Mutations in an antibody Fv modelled against an anti-sigma factor antagonist

The target, an anti-sigma factor antagonist from Balneolales, or possibly one domain of it: MKLDLQQNEDYALLTPHASKLDSTVAPDLKSNIILLGNTFDTGGLIINLENVEFADSSGLSALLLAFRMYRDSGRTLVLCCLQERVQKLLDISQLTNSFIIKERLDEAIEVFTAYESDDDEDADDDDDF

The starting Fv: VH: QVQLQQPGTDLVKPGASVKLSCKASGYTSGIDLMHWVKQRPGQGLEWIGNIFPNIDFINQNEKFKNKATLTVDKSSSTAYMHLSSLTSEDSAVYYCAILVDWILYWGQGTTLTVSS VL: DIVMTQSQKFMSTSVGDRVSVTCKASQNIRSYFAWYQQKPGQSPKALIYSASNRASGVPDRFTGSGSGTDFTLTISDVQSEDLTEYFCEQLYNSLTTFGGGTKLEIK

Predicted structure:
């Protein structure tokens, strides 16, 4: 399974190339998530699903592995760029509110790069996500 | 199509435990979310929790955290709900239901009677 | 938790009437919403999924409408077998919740 991995201090960005997250690719995806979670234990994870058109229970189990690993360690997981069938999978599995989901990659990156919002007239010392 | 088989009745004594079963058939995707729902006589529907049969992941109503334990036997395609420390408040019909393509398909329910 | 409210527990109607059952969600749930029919002694049966789509085998007289927070089940030309109980459900998040139910009774 081919994928792109980019990493900085705040997050890793994992972009699978597969169009289907099924039993033929899910083990490799899980292995990469486990490796990242163990070797980059201070930052978050973005999984960019822009190439993924379909996922079955094997693909879903890989996403839930990432969810459990990052939640249990107090780290942030973001999914982004979901196509219709993958969004439907999460919807019918009642998992949409379990994940942080962004429509675009730049929105997912913003979760880890705090900005002071000009729209927030009651701004305090906290940075936005 | 999708079918869920549940035993029709079970009679148990207070303080005992029971394991309710729900066998699924007629569906092959493996991403089915299995729900458990309680309905006391003349009352509404109360969600207990759900489980992914092929994934080690459970969501549960906090009210039932210490009452119900959800498991699955993948080899027999059977979901189980273990109810402990039974009281008369546990007398109800217990449904399993499976979510397939936005539609919840219901079993016929098991009527549990907790009688002294 | 998302609270689903069916404000009328009982409604009186007659065969041939048009009746509407309502359900209100405590927050925007878009169209992650379903209607169920339950006859005495039976398990619930799906009527409407995704707020407006009839489940297989459901007669045309049943129509679901609404999105967001306000949802309606309309039964046109009520039949005697329709004089039973109806539940709404949200499927928006991992904690599924049901409305309290609305029982249609003969006037």
């Amino acid at each position: 399974m081919k994928l792109d991995l980019q990493q900085n201090e705040d997050y890793a960005l994992l972009t699978p190339h597969a169009s289907k997250l099924d039993s033929t690719v899910a083990p490799d995806l899980k292995s990469n998530i486990i490796l990242l979670g163990n070797t980059f234990d201070t930052g978050g994870l973005i999984i960019n699903l822009e190439n993924v058109e379909f996922a079955d229970s094997s693909g879903l189990s890989a996403l839930l592995l990432a969810f459990r690993m990052y939640r249990d360690s107090g780290r942030t997981l973001v999914l982004c760029c979901l196509q219709e069938r993958v969004q439907k999978l999460l919807d019918i599995s009642q998992l949409t509110n379990s994940f942080i989901i962004k429509e675009r990659l730049d929105e997912a990156i913003e979760v880890f790069t705090a900005y002071e919002s000009d729209d927030d007239e009651d701004a305090d010392d906290d940075d936005d996500f | 199509q999708v079918q869920l088989q549940q035993p029709g009745t079970d009679l148990v004594k207070p303080g005992a435990s029971v394991k309710l079963s729900c066998k699924a058939s007629g569906y092959t995707s493996g991403i089915d979310l299995m729900h458990w729902v309680k309905q006391r006589p003349g009352q509404g529907l109360e969600w207990i929790g759900n489980i992914f049969p092929n994934i080690d992941f459970i969501n549960q109503n906090e009210k039932f955290k210490n009452k119900a334990t959800l498991t699955v036997d993948k080899s027999s395609s059977t979901a189980y709900m273990h109810l402990s420390s039974l009281t008369s408040e546990d007398s109800a019909v217990y449904y399993c239901a499976i979510l397939v393509d936005w539609i919840l398909y219901w079993g016929q329910g098991t009527t549990l009677t907790v009688s002294s | 938790d998302i609270v689903m409210t069916q404000s009328q527990k009982f409604m009186s109607t007659s065969v041939g009437d048009r009746v509407s059952v309502t359900c209100k969600a405590s927050q925007n749930i878009r169209s992650y919403f379903a209607w169920y029919q339950q006859k005495p002694g039976q398990s619930p049966k799906a009527l409407i999924y995704s707020a407006s789509n009839r489940a297989s085998g459901v007669p045309d007289r049943f129509t679901g409408s609404g999105s967001g927070t306000d949802f309606t089940l309309t039964i046109s030309d009520v039949q005697s077998e329709d004089l039973t109980e109806y539940f709404c459900e949200q499927l928006y998040n991992s904690l599924t919740t049901f409305g309290g139910g609305t029982k249609l009774e003969i006037k």

Residues are numbered sequentially along each chain, not by an antibody convention. Antibody residues are marked VH or VL, and unmarked residues belong to the target. All structures and outcomes here came from computation, and none was measured.

The site comprised a helical face running from Ser57 to Arg68, the loop residues Ala55 and Asp56 just before it, and a mostly helical stretch from Lys88 to Ser98, interrupted at Gln94. In the starting model, VH Ile55 and VH Phe57 covered Leu64 and its neighbours, VH Phe52 lay against Ser93 and Leu95, and the third loop of VL hydrogen-bonded to Gln94 and Asn97. Each mutant was compared with the reference, meaning the best design up to that point, initially the starting Fv.

1. VH Asp101His replaced a CDR-H3 residue that had no persistent contact with the target. The modelled interface deteriorated sharply, and the mutation was dropped. No reliable pose was obtained. The contacts did not explain the loss, although the negative charge may have complemented nearby Lys88.

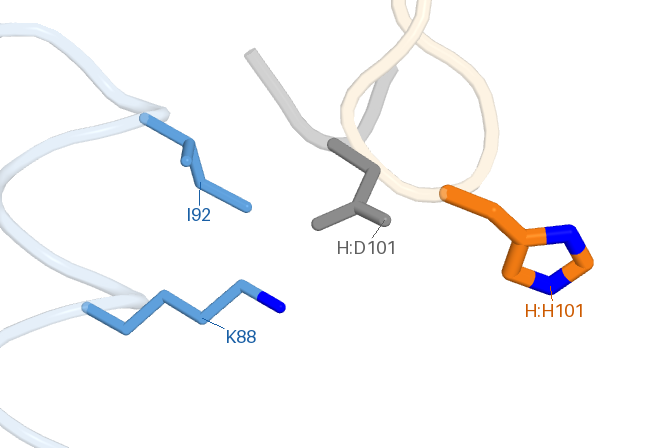
VH Asp101His, overlaid on the reference pose near Lys88 and Ile92, with the old side chain gray, the new one orange and target residues blue. Only one of the repeated predictions is pictured each time, with dashes for its possible hydrogen bonds; the discussion ignores those that don't recur across predictions.

2. VH Leu99Lys changed a CDR-H3 leucine that had rested against Gln94. Predicted affinity increased, and this mutant became the reference. The lysine only grazed Ile92 and Gln94, while VL Leu91 gained contact with Gln94. A flexible side chain with a polar tip may have suited the surroundings of the glutamine better, but no new hydrogen bond accounted for the gain.

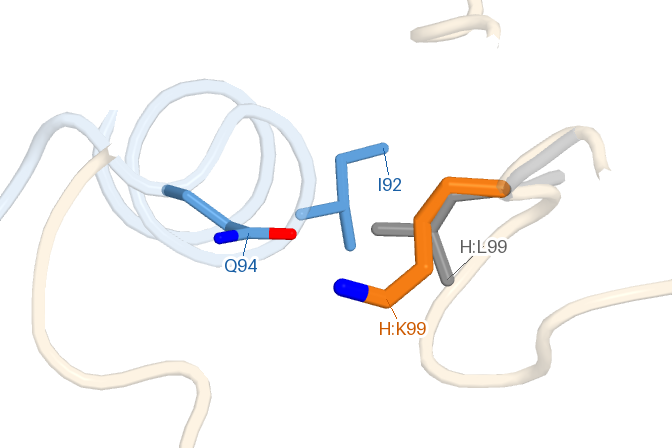
VH Leu99Lys beside Ile92 and Gln94.

3. In CDR-H1, VH Gly30Asp added a side chain where glycine had scarcely reached Ser57. The modelled interface improved, and the mutation was carried forward. The aspartate lay against Ser57 and hydrogen-bonded to both its side chain and its backbone. These bonds apparently outweighed the nearby negative charge of Asp56 and the loss of contact between VH Phe52 and Leu95.

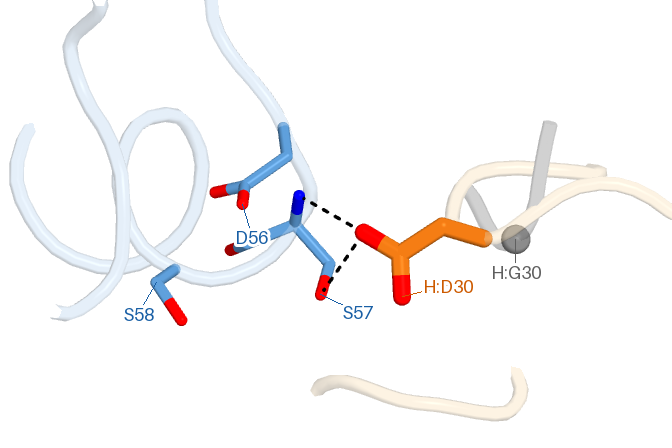
VH Gly30Asp with Asp56, Ser57 and Ser58.

4. VL Tyr32Arg removed a CDR-L1 tyrosine that had both packed against Asp91 and hydrogen-bonded to it. A large decrease in predicted affinity followed, so the tyrosine stayed. The mutant could not be placed with confidence. Arginine can pair with aspartate, but opposite charge evidently did not substitute for a rigid ring holding a hydroxyl in position.

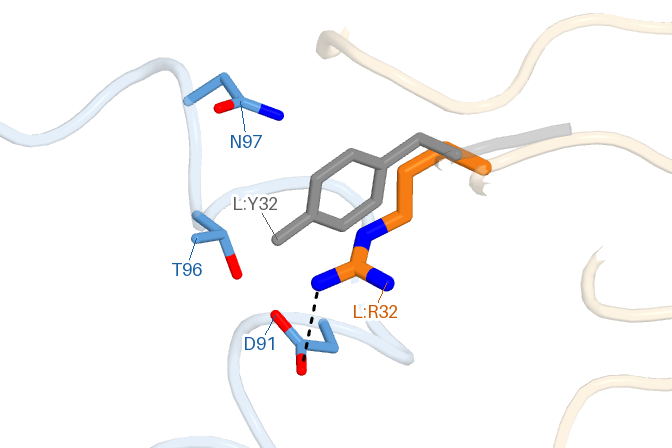
VL Tyr32Arg with Asp91, Thr96 and Asn97.

5. VH Asp30Tyr exchanged the aspartate bonded to Ser57, and close to Asp56, for an aromatic residue. Predicted affinity decreased, and the reference was unchanged. The tyrosine hydrogen-bonded to the Ala55 backbone and touched Asp56, Ser57, Leu60 and Leu89, while VH Ile31 and VH Phe52 shifted their contacts. Broader packing and relief of charge repulsion seemed not to repay the lost bonds to Ser57.

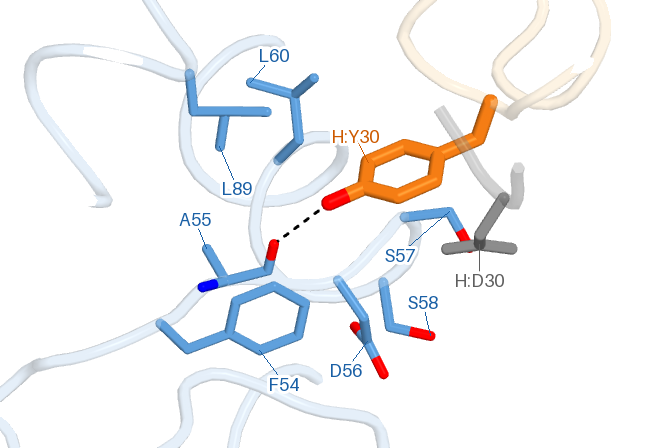
VH Asp30Tyr with Ala55, Asp56, Ser57, Leu60 and Leu89.

6. VH Leu33Lys altered a CDR-H1 leucine that had sat against Ser93. The modelled interface deteriorated markedly, and the leucine was retained. The lysine made only glancing contact with Ser93 and Gln94. Although VH Ile31 gained contact with Ile92 and VH Lys99 with Gln94, VH Asp30 lost its bond to the Ser57 backbone. An unpaired charge here probably disturbed the seating of the loop.

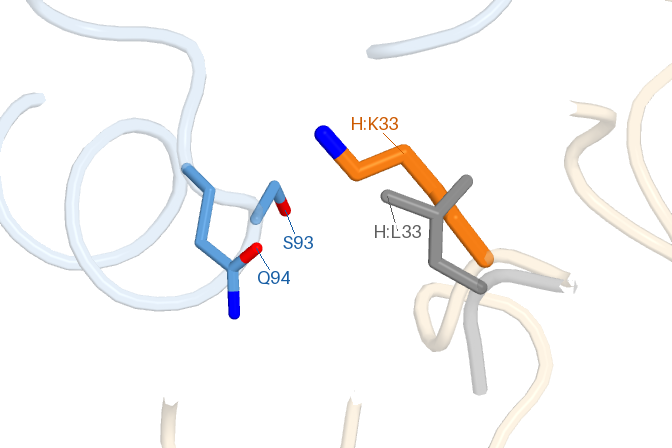
VH Leu33Lys near Ser93 and Gln94, with the reference overlaid on the mutant pose.

7. VH Ile31Val/VL Leu91Arg/VL Thr96Ser combined three mutations. The isoleucine had touched Asp56, Ser57, Leu60 and Leu89, the leucine had lain against Gln94, and the threonine had hydrogen-bonded to Gln94. Together they decreased predicted affinity and were set aside. Both VL replacements preserved their contacts, and VH Lys99 gained a bond to the Ile92 backbone, but the shorter valine no longer reached Leu60. That gap was a plausible cause, though no mutation was tested separately.

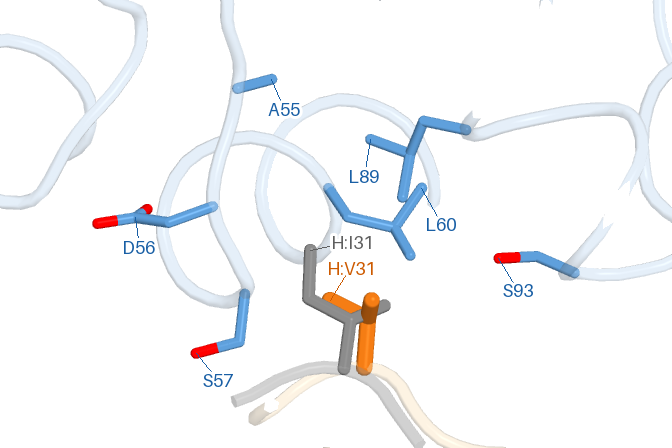
VH Ile31Val with Asp56, Ser57, Leu60 and Leu89.

8. VH Asp30Thr put a small neutral side chain in place of the aspartate that bonded to Ser57. The modelled interface deteriorated, leaving the reference as it was. Threonine merely brushed Phe54 and Ser57. VH Ile55 also lost contact with Ser57, while VL Tyr32 gained contact with Thr96. Like glycine and tyrosine, threonine lacked the bonds to Ser57, which suggested that they were the source of the aspartate's advantage.

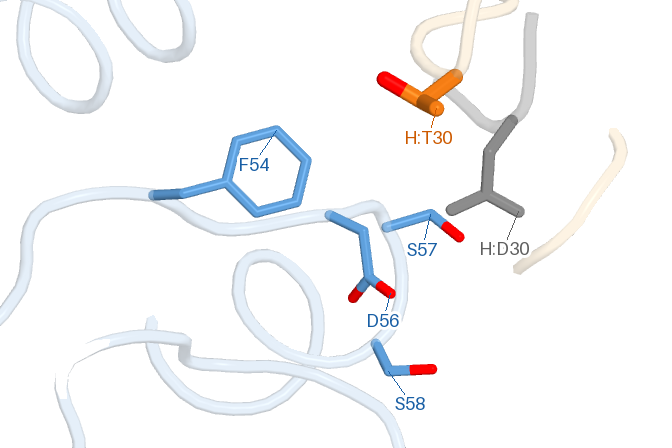
VH Asp30Thr with Phe54, Asp56 and Ser57.

9. VH Leu33Met/VH Ile55Val/VL Tyr32Glu changed, respectively, the contact with Ser93, a CDR-H2 residue spanning Ser57, Leu60, Ser61 and Leu64, and the partner of Asp91. Predicted affinity decreased steeply, and none of the three was kept. No dependable pose emerged. Glutamate might have repelled Asp91, and valine might have covered less of the helix, but the individual effects could not be separated.

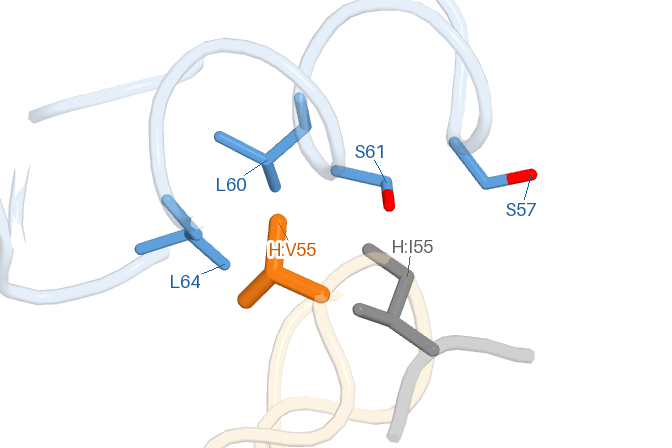
VH Ile55Val, overlaid on the reference pose beside Ser57, Leu60, Ser61 and Leu64.

10. VH Trp102Leu reduced the size of a CDR-H3 residue that had lain across Lys88, Asp91 and Ile92. The result was a decrease in predicted affinity, so the tryptophan remained. Leucine reached only Ile92. The broad indole ring was probably needed to cover all three residues along this helix.

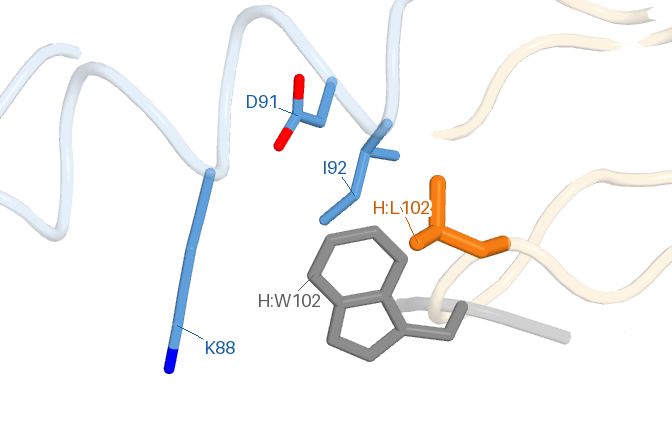
VH Trp102Leu with Lys88, Asp91 and Ile92.

11. VL Tyr32Trp put a larger aromatic ring in place of the tyrosine bonded to Asp91. The modelled interface deteriorated, and the mutant was not adopted. Tryptophan touched Asp91 and Thr96 but made no hydrogen bond, and contacts were lost between VH Leu33 and Ser93 and between VH Trp102 and Lys88. A ring alone appeared insufficient without the tyrosine hydroxyl, and the extra bulk may have shifted the fit.

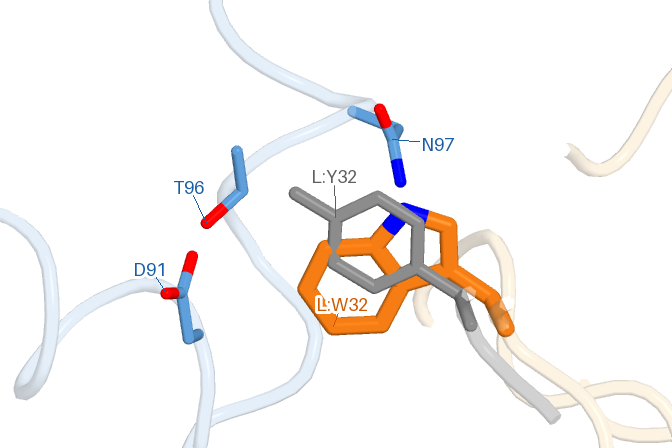
VL Tyr32Trp with Asp91, Thr96 and Asn97.

12. VH Asp32Leu/VL Leu91Arg/VL Asn93Ser changed one residue with no lasting target contact, one lying against Gln94, and one bonded to Gln94 through its own backbone. Predicted affinity increased, and the triple mutant became the reference. Each position kept its former pattern of contact. Elsewhere, VH Lys99 gained hydrogen bonds to Gln94 and the Ile92 backbone, and VH Phe52 regained Leu95. The benefit therefore seemed indirect and could not be assigned to one mutation, especially as VL Leu91Arg had also been part of mutant 7.

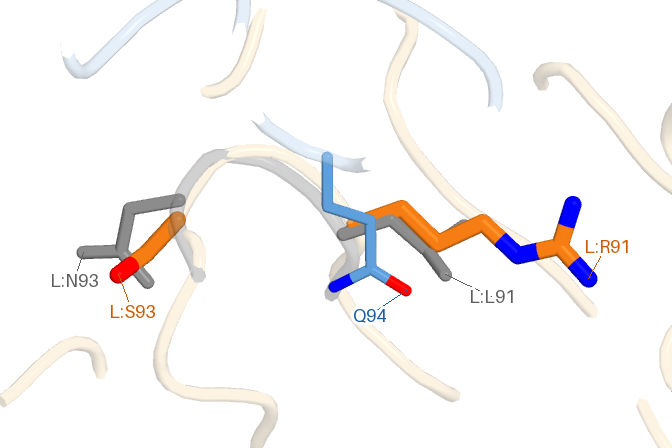
VL Asn93Ser and VL Leu91Arg around Gln94.

13. VH Ile103Val/VL Arg30Asn/VL Tyr32Arg altered an isoleucine with no regular target contact, an arginine that just reached Asn97, and the tyrosine bonded to Asp91. The modelled interface deteriorated severely, and the reference stood. The mutant had no credible pose. VL Tyr32Arg had behaved similarly alone and may have been enough to cause this, so little could be concluded about the other two mutations.

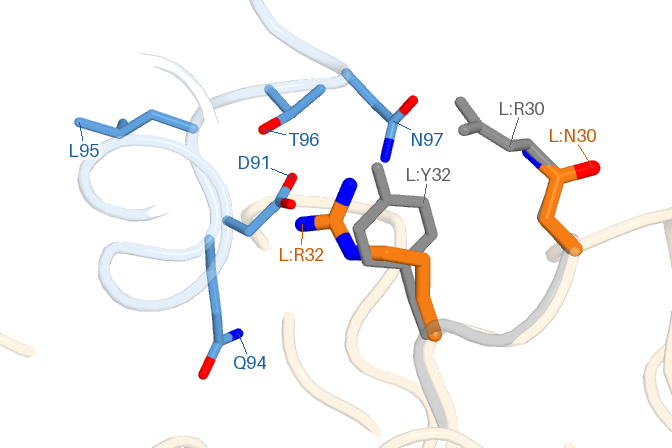
VL Tyr32Arg and VL Arg30Asn, overlaid on the reference pose near Asp91, Thr96 and Asn97.

14. VH Leu33Glu introduced a negative charge where leucine now packed against both Ser93 and Gln94. Predicted affinity decreased greatly, and the mutation was discarded. The model gave no trustworthy pose. Since lysine had also fared badly here, the position probably required an uncharged side chain that could pack without the cost of burying a charge.

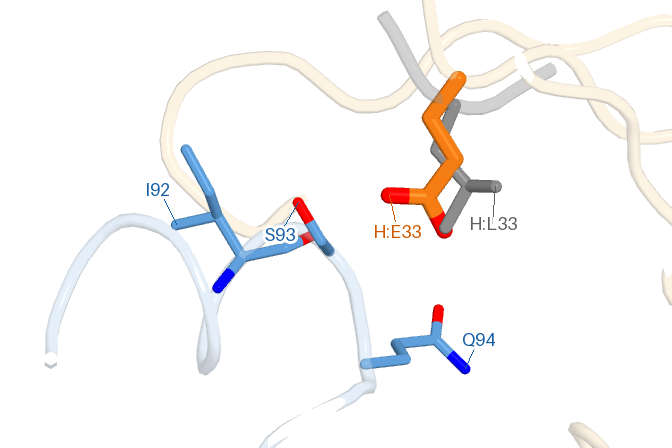
VH Leu33Glu, overlaid on the reference pose beside Ile92, Ser93 and Gln94.

Mutant 12 was the best design overall. It carried VH Gly30Asp/Asp32Leu/Leu99Lys and VL Leu91Arg/Asn93Ser, and its predicted affinity was far higher than that of the starting Fv. Its confidently modelled interface also included a salt bridge from VH Asp101 to Lys88, a possible explanation for mutant 1, and a hydrogen bond from VH His35 to Gln94.

The final Fv: VH: QVQLQQPGTDLVKPGASVKLSCKASGYTSDILLMHWVKQRPGQGLEWIGNIFPNIDFINQNEKFKNKATLTVDKSSSTAYMHLSSLTSEDSAVYYCAIKVDWILYWGQGTTLTVSS VL: DIVMTQSQKFMSTSVGDRVSVTCKASQNIRSYFAWYQQKPGQSPKALIYSASNRASGVPDRFTGSGSGTDFTLTISDVQSEDLTEYFCEQRYSSLTTFGGGTKLEIK

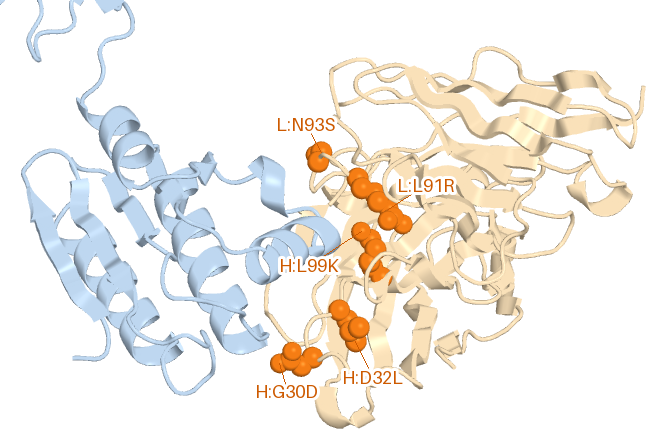
The final complex, with the target pale blue, the Fv pale orange and side chains that differ from the start shown as orange spheres.

Against this target, the predictions favored hydrophobic cover of the helical surfaces, combined with well-placed hydrogen bonds. VH Ile31, Phe52, Ile55 and Phe57 covered the patch containing Leu60, Leu64, Phe67, Leu89 and Leu95, although none of these antibody positions was tested alone. Ser57 was best served by aspartate at VH 30, Asp91 by tyrosine at VL 32, and the surface from Lys88 to Ile92 by tryptophan at VH 102, with aspartate at VH 101. Gln94 was a polar hub, accommodating lysine at VH 99 and further hydrogen bonds from VH His35, VL Thr96 and the backbone of VL 93, with leucine at VH 33 packed alongside. The predictions argued against a charge of either sign at VH 33, a smaller side chain at VH 102, loss of the acid at VH 30 or VH 101, and any of the tested replacements for VL Tyr32.